Biochemist: What is the target, and where does the binder sit?

Structural biologist: It is bacterial ribosome-binding factor A. A nanobody is modelled against one helix and the loop and strand that follow. Every structure and binding effect here is computed, not measured.

Biochemist: The target sequence is: MKPKQAEIAVARTLTAAIAELKDPRVPLIVTVERVQISPDLTQAKVFVSSLGEVAPLLEALQHARGHLQREVARALNLRRTPVLEFLEAGQSPFA

The starting nanobody is: QVQLVESGGGSVQAGGSLRLSCAASGSTSLILVMGWYRQAPGKQRELVAAIKRVGITEYADFVKGRFTISRDNAKNTVYLQMNSLKPEDTAVYYCKAKGLPVDPSRIQADYWGQGTQVTVSS

Co-folded model of the target and the binder:
Amino acid sequence: MKPKQAEIAVARTLTAAIAELKDPRVPLIVTVERVQISPDLTQAKVFVSSLGEVAPLLEALQHARGHLQREVARALNLRRTPVLEFLEAGQSPFA
Amino acid sequence: QVQLVESGGGSVQAGGSLRLSCAASGSTSLILVMGWYRQAPGKQRELVAAIKRVGITEYADFVKGRFTISRDNAKNTVYLQMNSLKPEDTAVYYCKAKGLPVDPSRIQADYWGQGTQVTVSS
Repeated sequence: MKPKQAEIAVARTLTAAIAELKDPRVPLIVTVERVQISPDLTQAKVFVSSLGEVAPLLEALQHARGHLQREVARALNLRRTPVLEFLEAGQSPFA
Repeated sequence: QVQLVESGGGSVQAGGSLRLSCAASGSTSLILVMGWYRQAPGKQRELVAAIKRVGITEYADFVKGRFTISRDNAKNTVYLQMNSLKPEDTAVYYCKAKGLPVDPSRIQADYWGQGTQVTVSS
């Protein structure tokens, strides 16, 4: 699987998985804006936004990180679970 | 593709009730969130209520317990029960769905209904 295809697949998997979280810190509308994945598929930066405050969302995603990582590994049929880092969209140093 | 069809709009006196329905068809397994927005003349479209597939709901502050959103998963239909209606509730009410697009190269899709008019007279 090529890195760009993996980034889209991770983004789609996380969009669905985040929507199913019951943590009240997860707003109803969460957008996975983009994913940047390492060439060896072991690490992924996940850029998210919401209509509300992003800080509670990031805390909830960090709390659910193990679950979300397992969902990604299962969906992409990966031997190793990629490490996910959740970031606010639009805070890239290159913006 | 997802199509949304609203029904249940109309005219009612203040204090009355209406029940809106939004039936989804097409690729409904891709829908993650459904809800209602409204737009009064000269105002911005605003969220009224929404419900996740997992049953979690959110309401705008102006609802104050007067409206209830619910979901019938077997029918792919969401309902908005509107009680104690006020003239301020007069607007076009739009159903919205958010989910995954059928195109696997895309990440998100929004779908909107055509809207149904709600008119509340004093």

Numbering is sequential along each chain. Take L32V with K52Q. The binder's Leu32, in CDR1, rests on target Thr15, Ala16 and Ala19. Its Lys52, in CDR2, touches target Ala19 and Leu28 and hydrogen-bonds to the Leu21 backbone. Which binds more strongly, mutant or start?

Structural biologist: The start, by a large predicted margin, so it remains the running best. The mutant has no reliable pose, and the two mutations' effects cannot be separated.

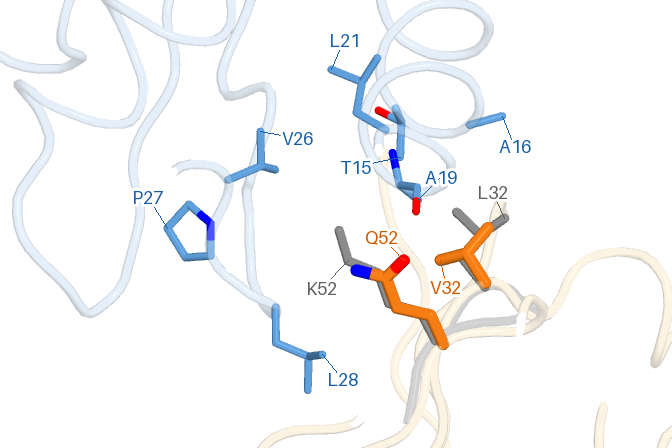
L32V and K52Q overlaid on the earlier pose near target Thr15, Ala19 and Leu28, with old side chains gray, new ones orange and target residues blue. These views use one predicted model apiece and draw its polar contacts as dashes; the text goes by what most predictions agree on, which may be fewer bonds.

Biochemist: Does L32Q with V54I make the association less stable? Leu32 lies on the target helix, and CDR2's Val54 against its Glu20.

Structural biologist: Yes, far less stable in the prediction, with no dependable placement. Polar glutamine may suit the helix's alanines poorly, but Ile54 could contribute.

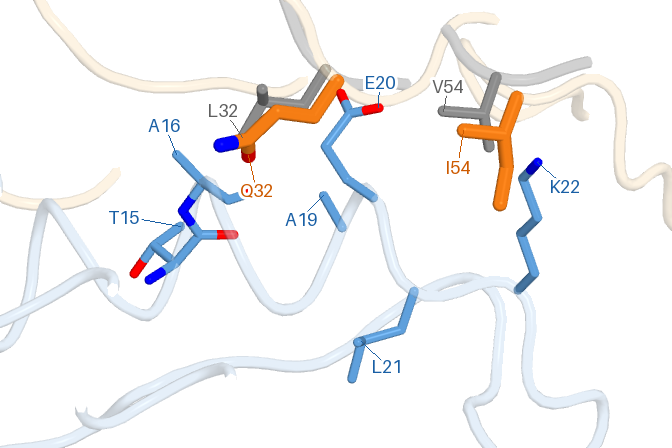
L32Q and V54I near target Thr15, Ala16, Ala19 and Glu20.

Biochemist: CDR3's Pro104 only grazes target Ile8 and Arg12. Does P104V bind more tightly?

Structural biologist: No, predicted binding is essentially unchanged, and proline stays. Valine leans on Arg12, apparently to little benefit.

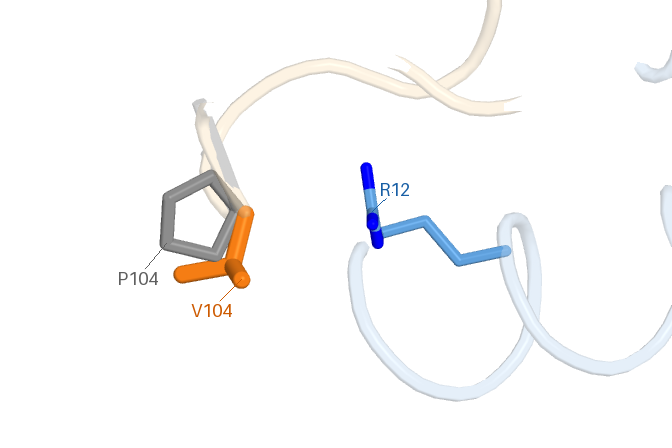
P104V beside target Arg12.

Biochemist: Is K52Y tolerated without loss of affinity, given lysine's contacts with target Ala19, Leu21 and Leu28?

Structural biologist: No, predicted affinity falls. The pose is uncertain, but a rigid ring may be unable to reproduce lysine's bond to the target backbone.

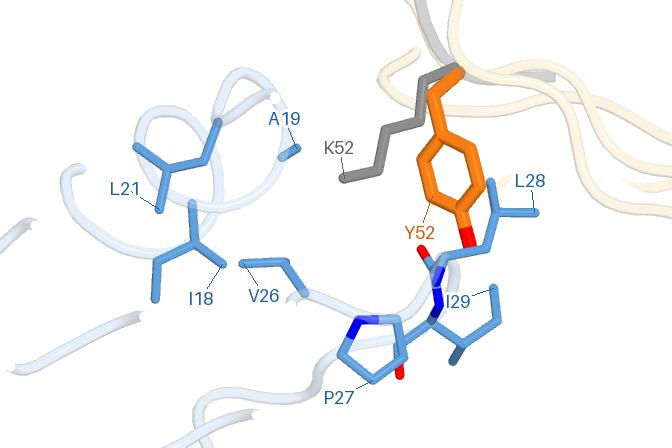
K52Y overlaid on the earlier pose near target Ala19, Leu21 and Leu28.

Biochemist: Characterise E58Y with K96H. CDR2's Glu58 touches target Leu28, while CDR3's Lys96 makes no lasting contact.

Structural biologist: Favourable: predicted binding improves, and this becomes the running best. Tyr58 covers target Pro27 and Leu28 and hydrogen-bonds to the Val26 backbone; His96 has no consistent partner. Binder Leu47 takes up contact with Leu28 as Lys52 loses it, and binder Gln108 leaves target Thr31. A ring plausibly suits this nonpolar loop, though neither mutation is tested alone.

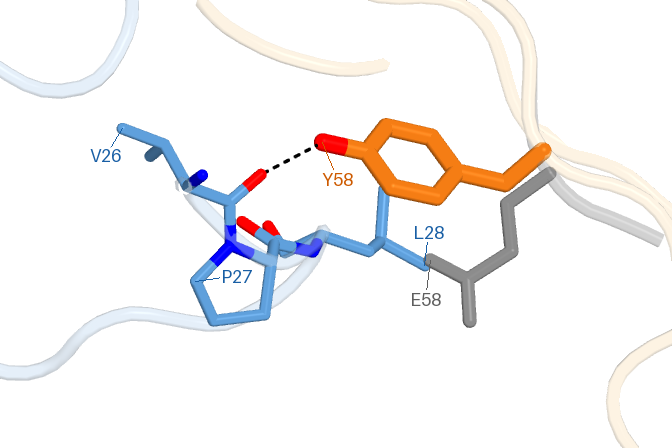
E58Y beside target Val26, Pro27 and Leu28.

Biochemist: Rank P104M with S105G against the running best. In CDR3, Pro104 brushes target Ile8 and Arg12, and Ser105 brushes Ile8.

Structural biologist: The running best is predicted to bind more strongly. Met104 reaches Arg12, while Gly105 holds no contact. Losing proline and adding glycine may loosen the loop.

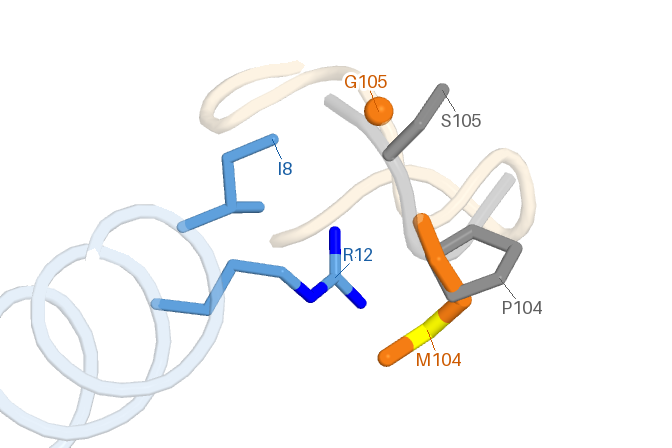
P104M and S105G near target Ile8 and Arg12.

Biochemist: Does L32Q alone, replacing the leucine on target Thr15, Ala16 and Ala19, destabilise the association?

Structural biologist: Yes, the modelled association is less stable. Glutamine keeps both alanines but loses Thr15, suggesting this patch prefers a nonpolar partner.

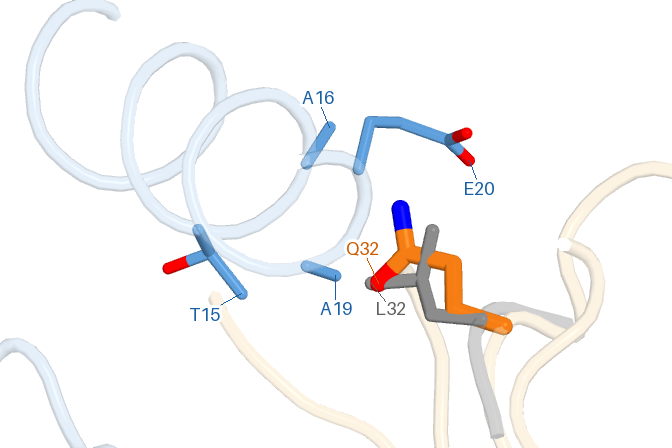
L32Q near target Thr15, Ala16 and Ala19.

Biochemist: Binder Tyr58 covers target Pro27 and Leu28 and bonds to the Val26 backbone. Does Y58F bind more tightly?

Structural biologist: No, computed binding is about the same, and tyrosine stays. Phenylalanine keeps the packing without the hydrogen bond, so the hydroxyl seems dispensable.

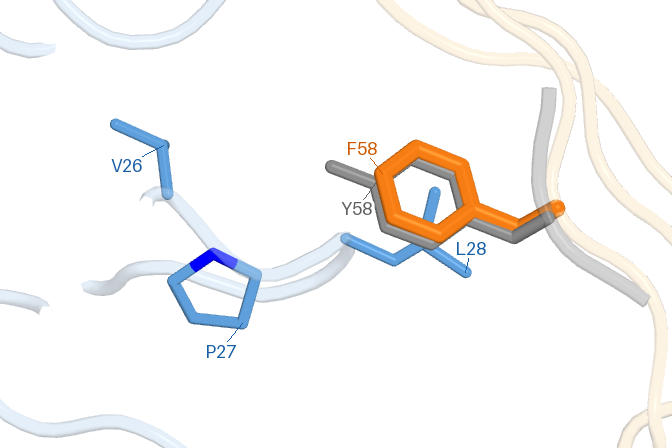
Y58F beside target Val26, Pro27 and Leu28.

Biochemist: The backbone of CDR3's Arg106 hydrogen-bonds to target Arg12. Is R106P tolerated?

Structural biologist: No, predicted affinity drops sharply, and no convincing pose emerges. Proline restricts the backbone and may prevent the loop shape that meets Arg12.

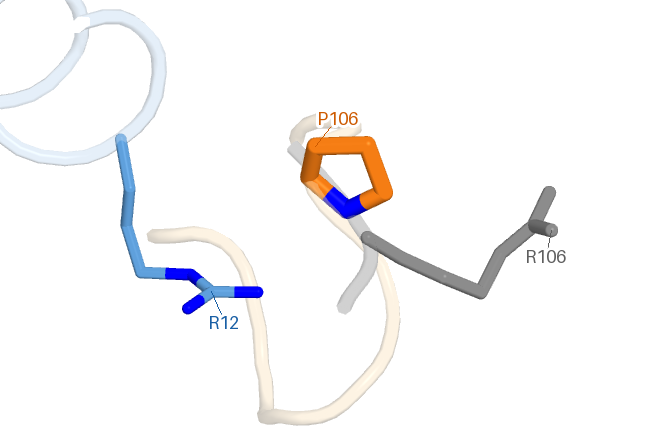
R106P near target Arg12.

Biochemist: CDR3's Leu100 nestles against target Arg12 and Thr15. What is the effect of L100Y?

Structural biologist: Very unfavourable: predicted binding suffers badly. The binder cannot be placed with confidence; perhaps tyrosine is too bulky against the helix.

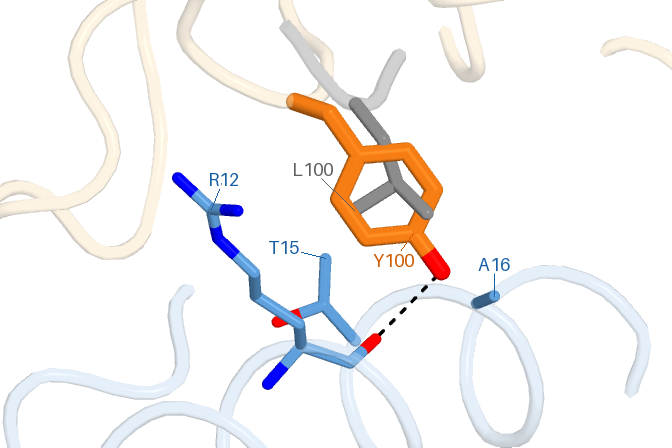
L100Y near target Arg12, Thr15 and Ala16.

Biochemist: CDR3's Lys98 lies against target Ile29. Which binds more strongly, K98F or the running best?

Structural biologist: The mutant is predicted to be far stronger and becomes the running best. Phe98 spans target Thr15 and Ile29, while binder Val33 and Lys52 regain target Leu28. The ring probably fills a nonpolar space between helix and loop without the cost of burying a charge.

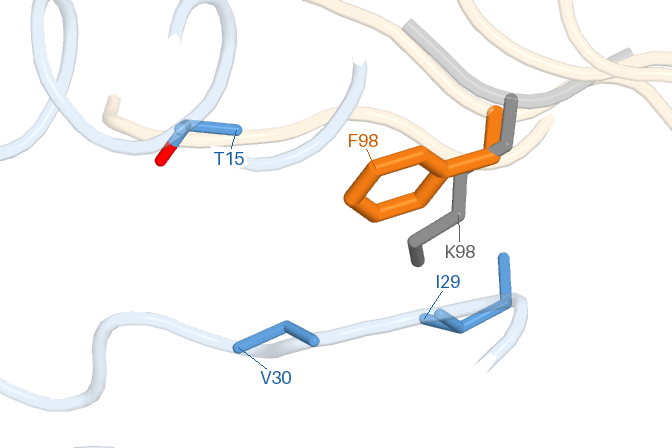
K98F beside target Thr15, Ile29 and Val30.

Biochemist: Back to the leucine on target Arg12 and Thr15: does L100K make the association less stable?

Structural biologist: Yes, much less stable as modelled. Lys100 touches only target Ala16, and binder Leu32 loses Thr15. Repulsion from Arg12 is plausible; with tyrosine also failing, both size and nonpolar character seem to matter.

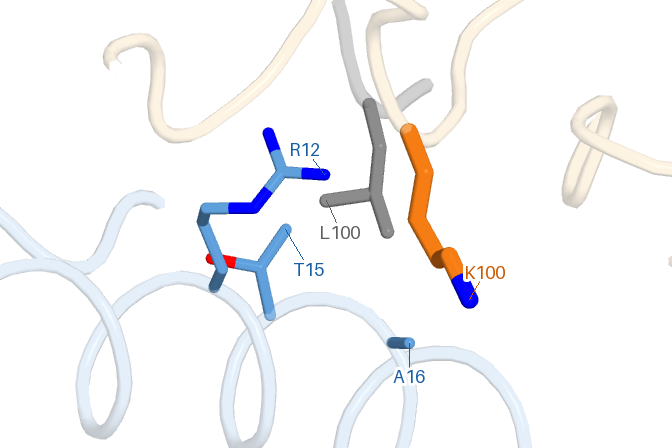
L100K near target Arg12, Thr15 and Ala16.

Biochemist: CDR3's Pro101 hydrogen-bonds through its backbone to target Arg12. Does P101A bind more tightly?

Structural biologist: Yes, it is predicted to, and becomes the running best. Ala101 keeps that bond, binder Ile107 gains contact with Arg12, and binder Gln108 hydrogen-bonds to target Thr15 and the Val32 backbone. Removing proline's constraint may let CDR3 settle closer.

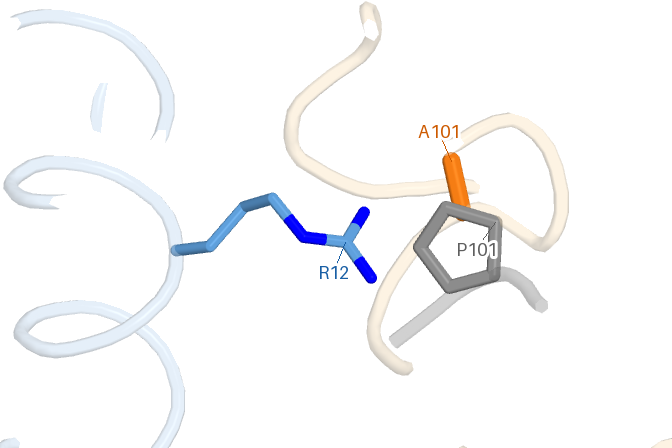
P101A beside target Arg12.

Biochemist: Binder Ile107 now sits on target Ile8, Ala11 and Arg12. Is I107G tolerated without loss of affinity?

Structural biologist: No, predicted affinity declines. Glycine makes a backbone hydrogen bond to Arg12, which apparently cannot replace the lost nonpolar packing.

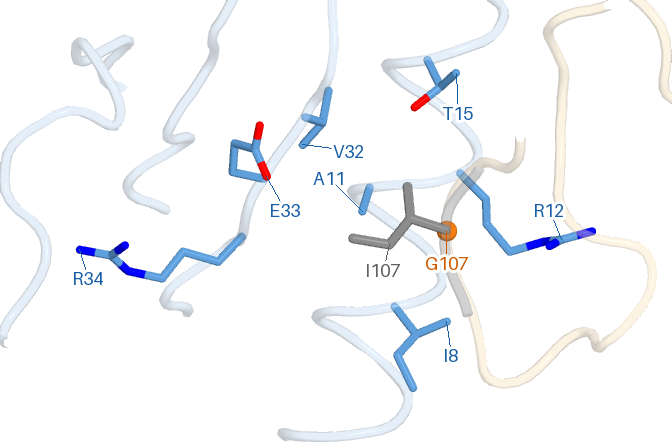
I107G near target Ile8, Ala11, Arg12 and Val32.

Biochemist: CDR3's Asp103 now only skims target Arg12. Characterise D103E.

Structural biologist: Neutral: predicted binding is about the same, so aspartate stays. Glu103 bonds to Arg12 through its backbone, so the longer side chain may add little.

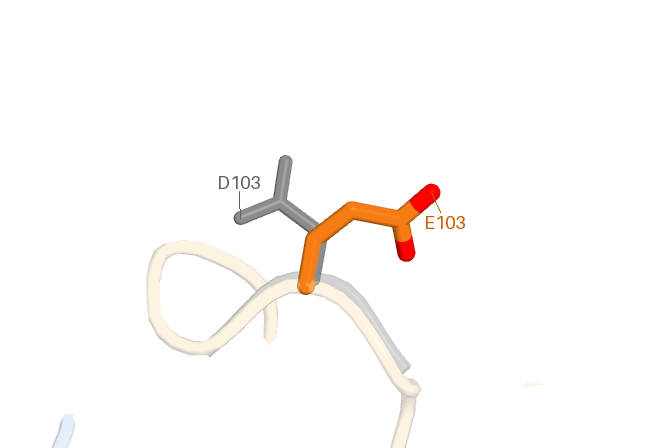
D103E, with no target residue close enough to draw.

Biochemist: CDR3's Asp110 has no persistent target contact. How does D110Y rank against the running best?

Structural biologist: They look equivalent in the prediction, and aspartate stays. Tyr110 hydrogen-bonds to target Thr31; the contacts do not explain why that brings no gain.

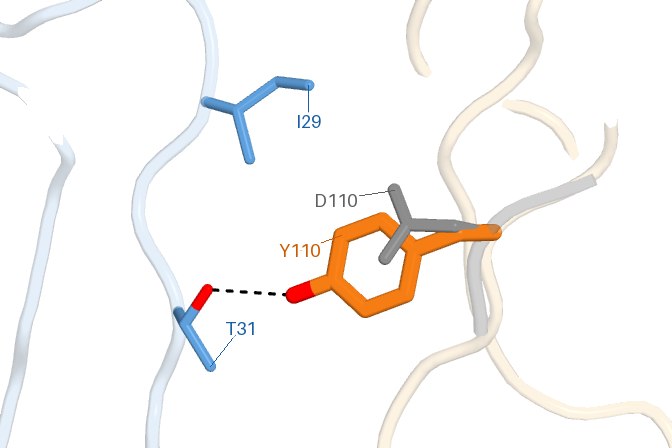
D110Y near target Ile29 and Thr31.

Biochemist: Which design is best overall?

Structural biologist: The one carrying E58Y, K96H, K98F and P101A, predicted to bind far better than the start, with a confidently modelled interface.

Its sequence is: QVQLVESGGGSVQAGGSLRLSCAASGSTSLILVMGWYRQAPGKQRELVAAIKRVGITYYADFVKGRFTISRDNAKNTVYLQMNSLKPEDTAVYYCHAFGLAVDPSRIQADYWGQGTQVTVSS

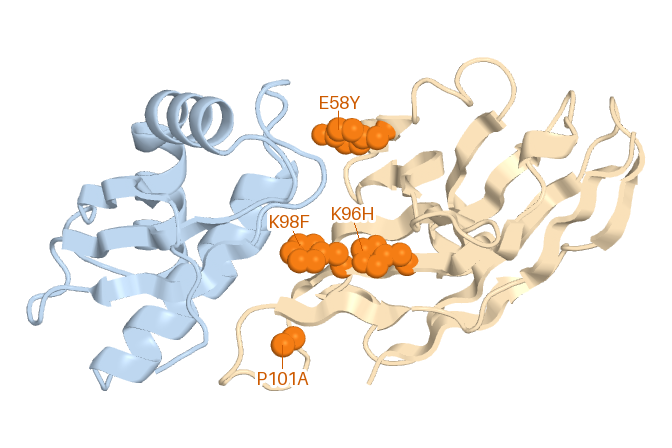
The final complex, with the target pale blue, the binder pale orange and side chains that differ from the start as orange spheres.

Biochemist: So what does this target want from a binder?

Structural biologist: The predictions favour nonpolar cover for its helix: leucines at binder positions 32 and 100, isoleucine at 107, and phenylalanine at 98 bridging target Thr15 and Ile29. They favour a CDR3 with alanine at 101, whose backbone at 101 and 106 meets target Arg12 while Gln108 bonds to target Thr15 and Val32.

Binder Val33, Leu47 and Ala50 surround target Leu28, and binder Lys52 bonds to the target backbone, finally at Ala19. A ring at 58 may help, but it arrives together with His96 and is not among the final design's contacts.

The predictions disfavour glutamine at 32, tyrosine at 52, tyrosine or lysine at 100, proline at 106, glycine at 107, and Met104 paired with Gly105. An extra contact at the edge, as at 103, 104 or 110, is no guarantee of better predicted binding.